Side-chain substitutions in a minibinder against a DUF4178 domain-containing protein

A binder at this site on the DUF4178 domain-containing protein from Candidatus Altarchaeales has to cover hydrophobic side chains while accommodating the charges scattered among them. The site combines a strand rich in aromatic and basic residues with a surface of mixed polarity, built largely from loops and a short helix. All structures and binding effects described here were computed, and none was measured.

The target sequence was: MSIFKKIKRTLDFEMWKRKKDDKTTLDLDSPLTFKVGSVGEIFDDEFENLGQVRYEWGGGMWDECLLEMKDGKKKWLLVDEPRFILFNEEIFIPAGNINNGWNLINNRKIFVESKRKTTATNTAGYTEVKVGTDVQCYDGYDEGKNFISIREYLGKYEKNTVLRTGRKISRFEIEIYG

The starting minibinder, 67 residues long, was: SDYETVFVFRLDDGTIIRGNVLDGIIYFYTPDGKVYPDSMQEDELEEDNLKENIIRYFERFLRYINR

Backbone model:
Amino acid sequence: MSIFKKIKRTLDFEMWKRKKDDKTTLDLDSPLTFKVGSVGEIFDDEFENLGQVRYEWGGGMWDECLLEMKDGKKKWLLVDEPRFILFNEEIFIPAGNINNGWNLINNRKIFVESKRKTTATNTAGYTEVKVGTDVQCYDGYDEGKNFISIREYLGKYEKNTVLRTGRKISRFEIEIYG
Amino acid sequence: SDYETVFVFRLDDGTIIRGNVLDGIIYFYTPDGKVYPDSMQEDELEEDNLKENIIRYFERFLRYINR
């Protein structure tokens, strides 16, 4: 039983600004480790991690996990620890011009704040993505503050454009068993 | 920015949890020296709402630790 299990109330809260004098890279004491076959839960919804893709771009990388939920539905989880985004909707949309700023896409107002060209550089397990696939990512939000990622998959023979809708998941809402 | 937000929560059992917000990441430091980060969204970092959002993130952290 955790030492904090019975703690219910904050008595006092203080906050202030402090100048950054020394920077050190902080190591996570309780990292979440996703690997193919991992079983866990997000908000009490059980999952199995079926496969993973690493995407790289000039300024960094992140991973995505294809999770199979308890009801059998498959969802992508973006992993850029401590940042996690669970995509709960994915639809195909027509190819078209996507601008920075406000767009009307599939009858939704979507604000695009960033654009990145990325490459899938590694995969493990079951994925729908082939190593070497280039993906143009347009990230932003809709009016409901859902996270939006529009992805143009640049395949050899055809180009598919998808709109993913998701939400940020607190690291503390994810548990991986074992 | 050259500045970060620093905070302290004092709980009703005498426990003290320290933390900071740096470059969009909120960090909680427990008395045993462990560090628990979480990401914040850009609109949650706005100065007018930062206090309320830090408190909200702290409540999520408490539920996580008390599992």

The binder's first strand paired with the target backbone along the stretch from R9 to K20. Its fourth strand lay against target L28, P82 and K168, while its helix reached target F13 and F172. Each variant was built on the incumbent, meaning the best design up to that point, and compared with it.

S39D, in the binder's fourth strand, was predicted to weaken binding. The serine had rested against target R83, with a backbone hydrogen bond to target K168. Aspartate might seem suited to such basic neighbours, but the variant could not be placed reliably on the target, so there were no new contacts to explain the result.

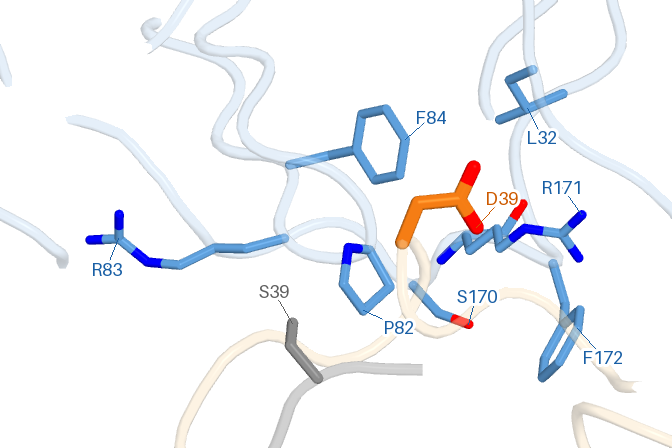
S39D laid onto the earlier design's pose near target P82, R83 and S170, with the old side chain gray, the new one orange and target residues blue. In every panel, a dashed line is a polar contact in that particular model; a bond that most other predictions lack is treated as absent in the text.

P37Y, in the same strand, was predicted to strengthen binding. Proline had touched target L28 and P82. Tyrosine kept both, reached target E81 and R171, and hydrogen-bonded to E81. Elsewhere, binder Y27 and V35 gained contacts with target L28 and D27, respectively, and binder D13 formed a salt bridge with target K8. A large ring with a polar tip probably suited this partly hydrophobic, partly charged patch. This variant became the incumbent.

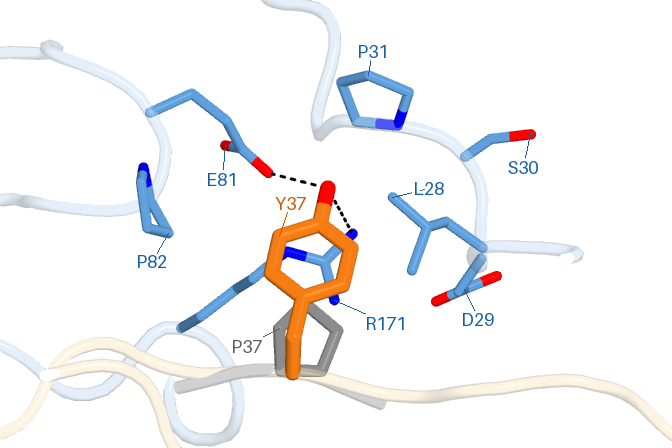
P37Y among target L28, E81, P82 and R171.

Y3F/L50F, in the first strand and the helix, was predicted to impair binding. Binder F3 lay along target K17, R18 and K19 just as the tyrosine had, and binder F50 retained the leucine's contact with target M15. Binder V35 lost touch with target L26, but the contacts offered little explanation, and neither substitution could be blamed alone.

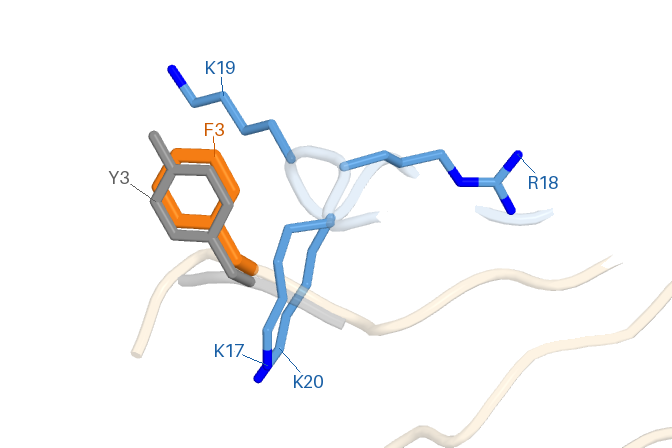
Y3F beside target K17, R18 and K19.

S1K/S39N, at the N-terminus and in the fourth strand, was predicted to be severely damaging. Binder S1 had made a backbone hydrogen bond to target K20, and in the incumbent S39 hydrogen-bonded to the backbone of target P82 as well as to K168. No trustworthy arrangement emerged for the variant. Together with S39D, this suggested that position 39 needed serine's compact hydroxyl, although S1K may have contributed.

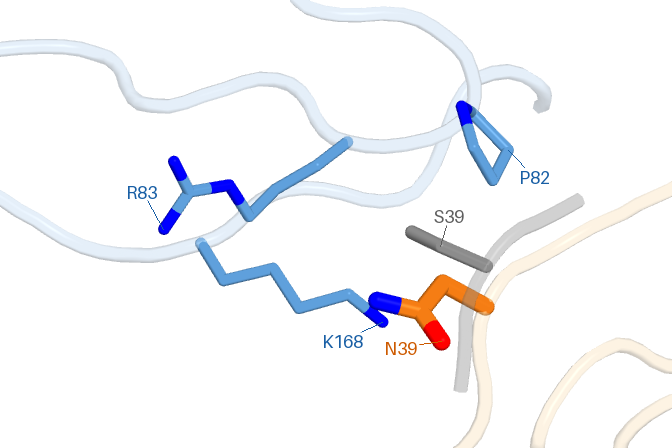
S39N near target P82, R83 and K168.

The fourth-strand substitution K34H was predicted to weaken binding. Lysine had lain against target D29; histidine hydrogen-bonded to it, while binder Y64 lost its own hydrogen bond to that aspartate. The new bond may simply have replaced an existing one, at the cost of a positive charge beside an acidic loop.

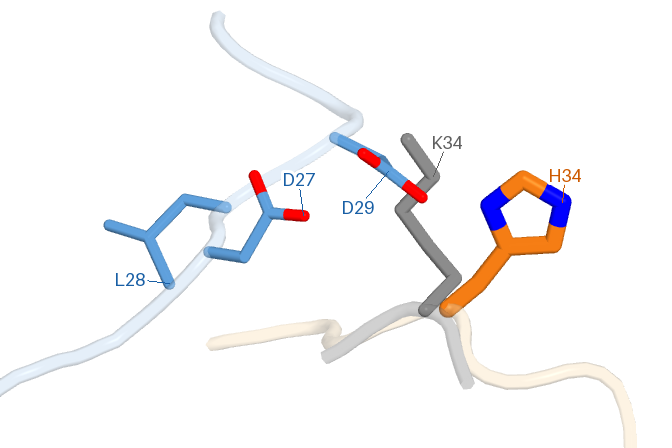
K34H alongside target D27, L28 and D29.

L11E/L22D, in the binder's first and second strands, was predicted to improve binding. Binder L11 had contacted target K8 and T10, whereas the glutamate formed a salt bridge with target R9. Binder D22 stayed against target K20, as the leucine had, and added a salt bridge to it. Binder D23 lost its bridge to that lysine, and binder D12 its contact with target K8. Acids plausibly complemented the basic ends of this target segment better than leucines, though their separate contributions were unresolved. Both were carried forward with Y37.

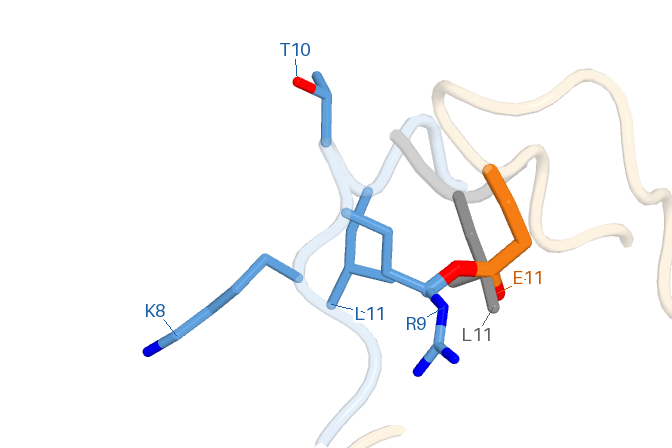
Binder L11E near target K8, R9 and T10.

In the first strand, E4W was predicted to be damaging. Tryptophan preserved the backbone pairing with target R18 and spread over target R18, K20 and D21, but gave up the glutamate's salt bridge to R18. The bridge between binder R60 and target E173 also disappeared. A bulky ring was probably a poor match for such charged surroundings, despite its broader contact.

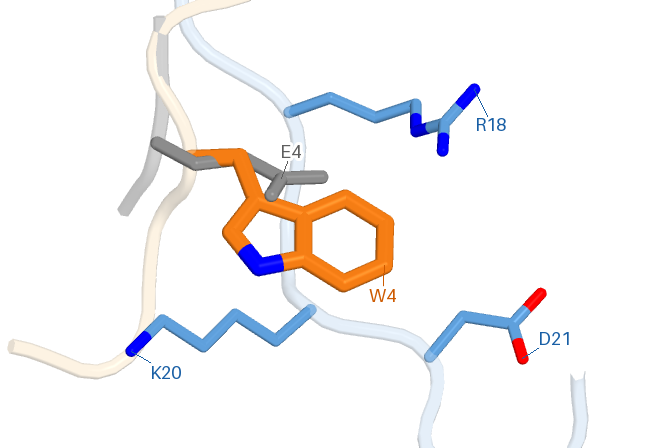
E4W beside target R18, K20 and D21.

Y37K/F61K, in the fourth strand and the helix, was predicted to weaken binding greatly. In the incumbent, Y37 contacted target L28, D29 and P82 and hydrogen-bonded to target E81 and R171, while binder F61 leaned on target F172. The variant's placement was too uncertain to interpret. Exchanging two rings for flexible cations presumably removed important packing, but the loss could not be divided between them.

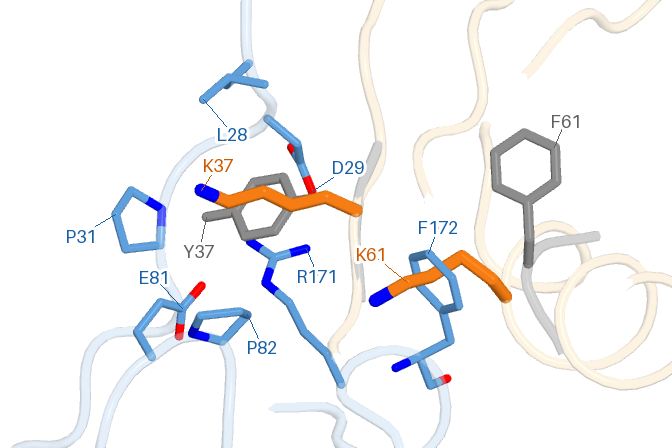
Y37K/F61K laid onto the earlier design's pose near target L28, E81, P82, R171 and F172.

Y37E on its own was predicted to impair binding severely. Glutamate retained only the contacts with target L28 and P82, losing the tyrosine's hydrogen bonds. Binder Y27, D38 and R60 also lost interactions with target L28, R171 and E173, respectively, although binder I55 gained one with target F13. The likely costs were the missing ring and a negative charge near target D29 and E81.

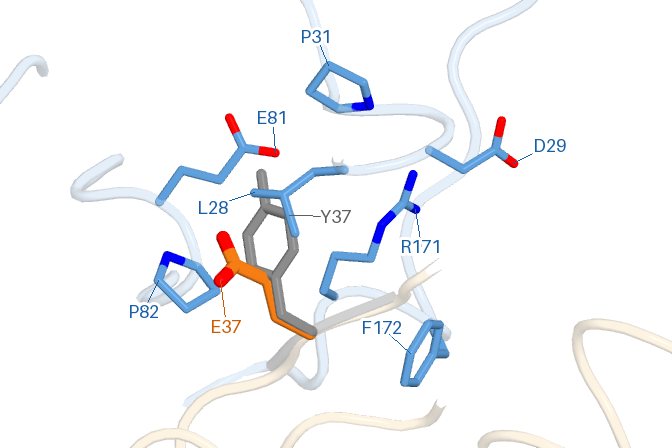
Y37E among target L28, D29, E81, P82 and R171.

F7I, in the middle of the first strand, was predicted to be highly damaging. Phenylalanine had spanned target F13 and M15, whereas isoleucine reached only F13. Farther away, binder V35 lost contact with target D27, and binder Y37 lost its packing against target E81 and its hydrogen bond to R171. Hydrophobicity alone was apparently insufficient here without the ring's reach and flat shape.

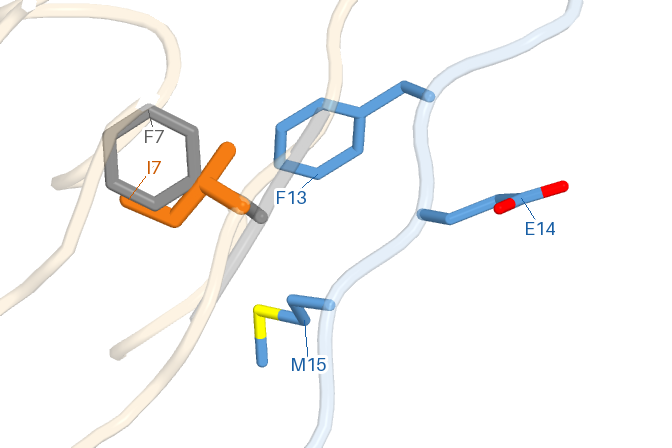
F7I opposite target F13, E14 and M15.

The helix substitution R60L was predicted to be advantageous. Arginine had contacted target S170 and F172 and formed a salt bridge with target E173. Leucine kept only the F172 contact, but binder R63 now lay against target F43 and formed a salt bridge with target D44. A compact hydrophobic neighbour may have suited F172 and left R63 free to settle, outweighing the lost bridge. The incumbent now included L60.

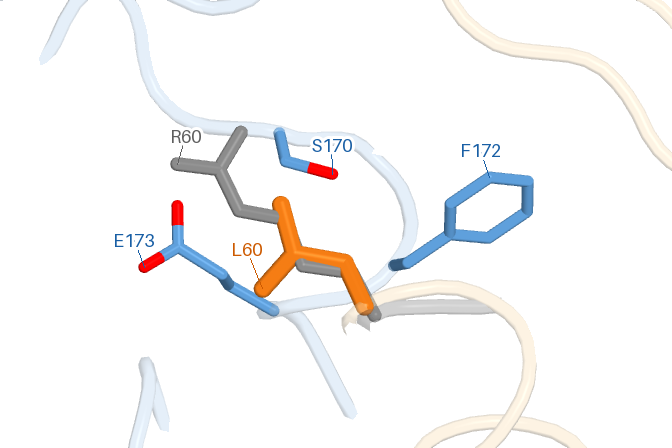
R60L near target S170, F172 and E173.

E4Q was predicted to be tolerated, leaving binding about the same, and was not adopted. Glutamine kept the backbone pairing with target R18 and the contact with target K20. The salt bridge to R18 was lost, as was binder L50's contact with target M15. Since that bridge seemed dispensable, the earlier E4W penalty more likely arose from tryptophan's bulk or hydrophobicity than from the missing charge.

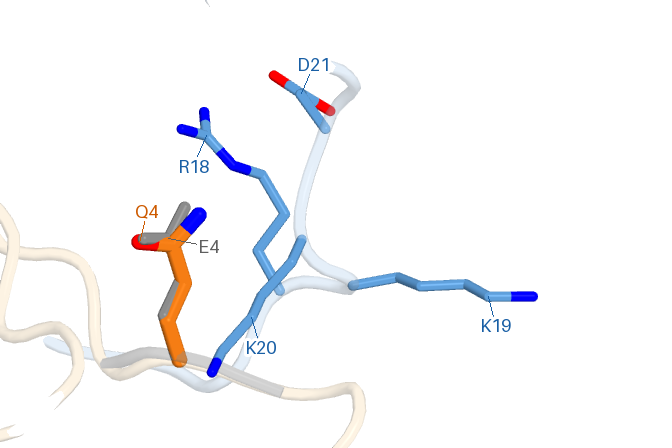
E4Q beside target R18 and K20.

Y37E/Q41D, in the fourth strand and the following loop, was predicted to weaken binding sharply. Of the tyrosine's partners, glutamate kept only target P82, while binder D41 touched target K168 as glutamine had. Binder Y27 and K34 lost contacts with target L28 and D27, and binder D38 lost its salt bridge to target K168, though binder Y64 gained a hydrogen bond to target R171. Given its earlier effect alone, Y37E probably accounted for much of the loss; the role of Q41D remained unclear.

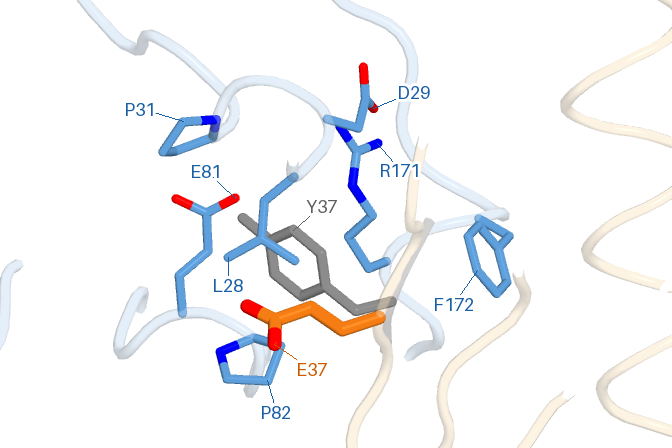
Y37E, from the Y37E/Q41D variant, near target L28, E81, P82 and R171.

D12P, in the loop after the binder's first strand, was predicted to leave binding essentially unchanged. Aspartate had rested against target R9, and proline made no persistent contact with the target. That interaction therefore seemed to contribute little, and the incumbent was retained.

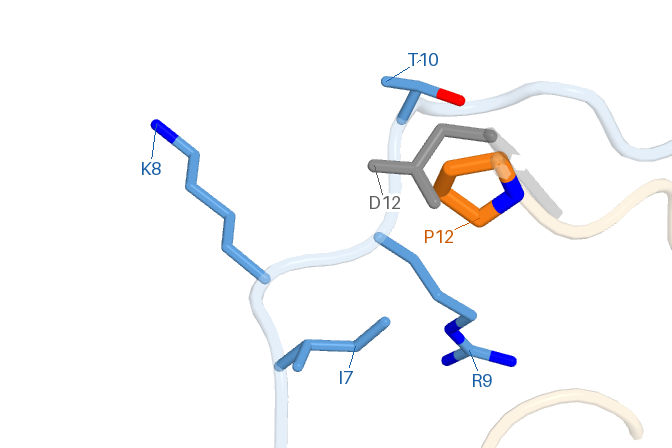
Binder D12P near target K8, R9 and T10.

D12E, at the same binder position, was predicted to be tolerated without a clear gain. In place of the aspartate's packing, glutamate paired its backbone with that of target R9 and touched target L11. Binder E11 gained contact with target T10, while binder E42 came close to the like-charged target E113. These effects may have cancelled, or this loop position may simply have been permissive, as the proline suggested. The incumbent stayed.

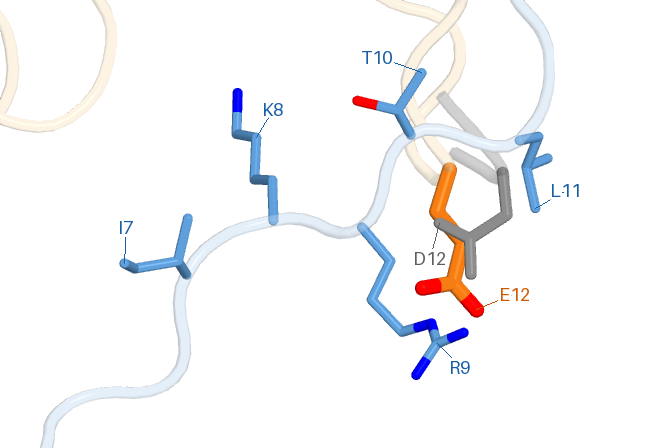
Binder D12E near target R9, T10 and L11.

The best design overall carried L11E/L22D/P37Y/R60L and was predicted to bind far better than the start, with a confidently modelled interface. Its sequence was: SDYETVFVFREDDGTIIRGNVDDGIIYFYTPDGKVYYDSMQEDELEEDNLKENIIRYFELFLRYINR

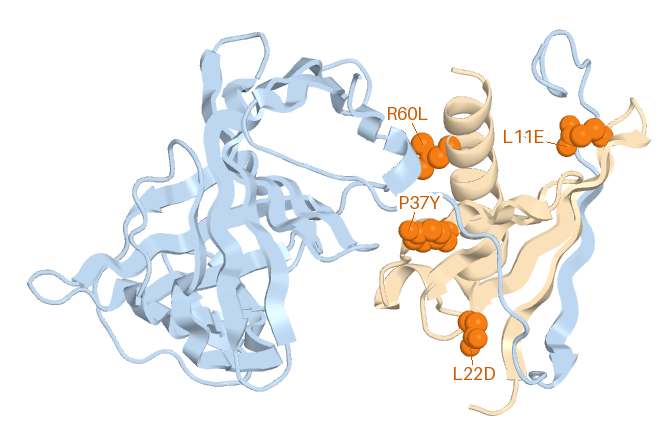
The whole final complex, with the target pale blue, the binder pale orange and the side chains of L11E, L22D, P37Y and R60L as orange spheres.

The predictions favored a binder that paired its first strand with the target's backbone and placed aromatic side chains at two positions: phenylalanine at 7, spanning target F13 and M15, and tyrosine at 37, covering target L28 and P82 while hydrogen-bonding to E81 and R171. They also favored serine at binder position 39, lysine at 34 beside target D29, and leucine at 60 among the binder's aromatic residues around target F172. Acids at binder positions 11 and 22, tested only together, suited target R9 and K20. Binder position 12 was permissive, and position 4 accepted either glutamate or glutamine. The changes to avoid, by these predictions, were a charged residue at 37, isoleucine in place of the ring at 7, tryptophan at 4, histidine at 34, and aspartate or probably asparagine at 39.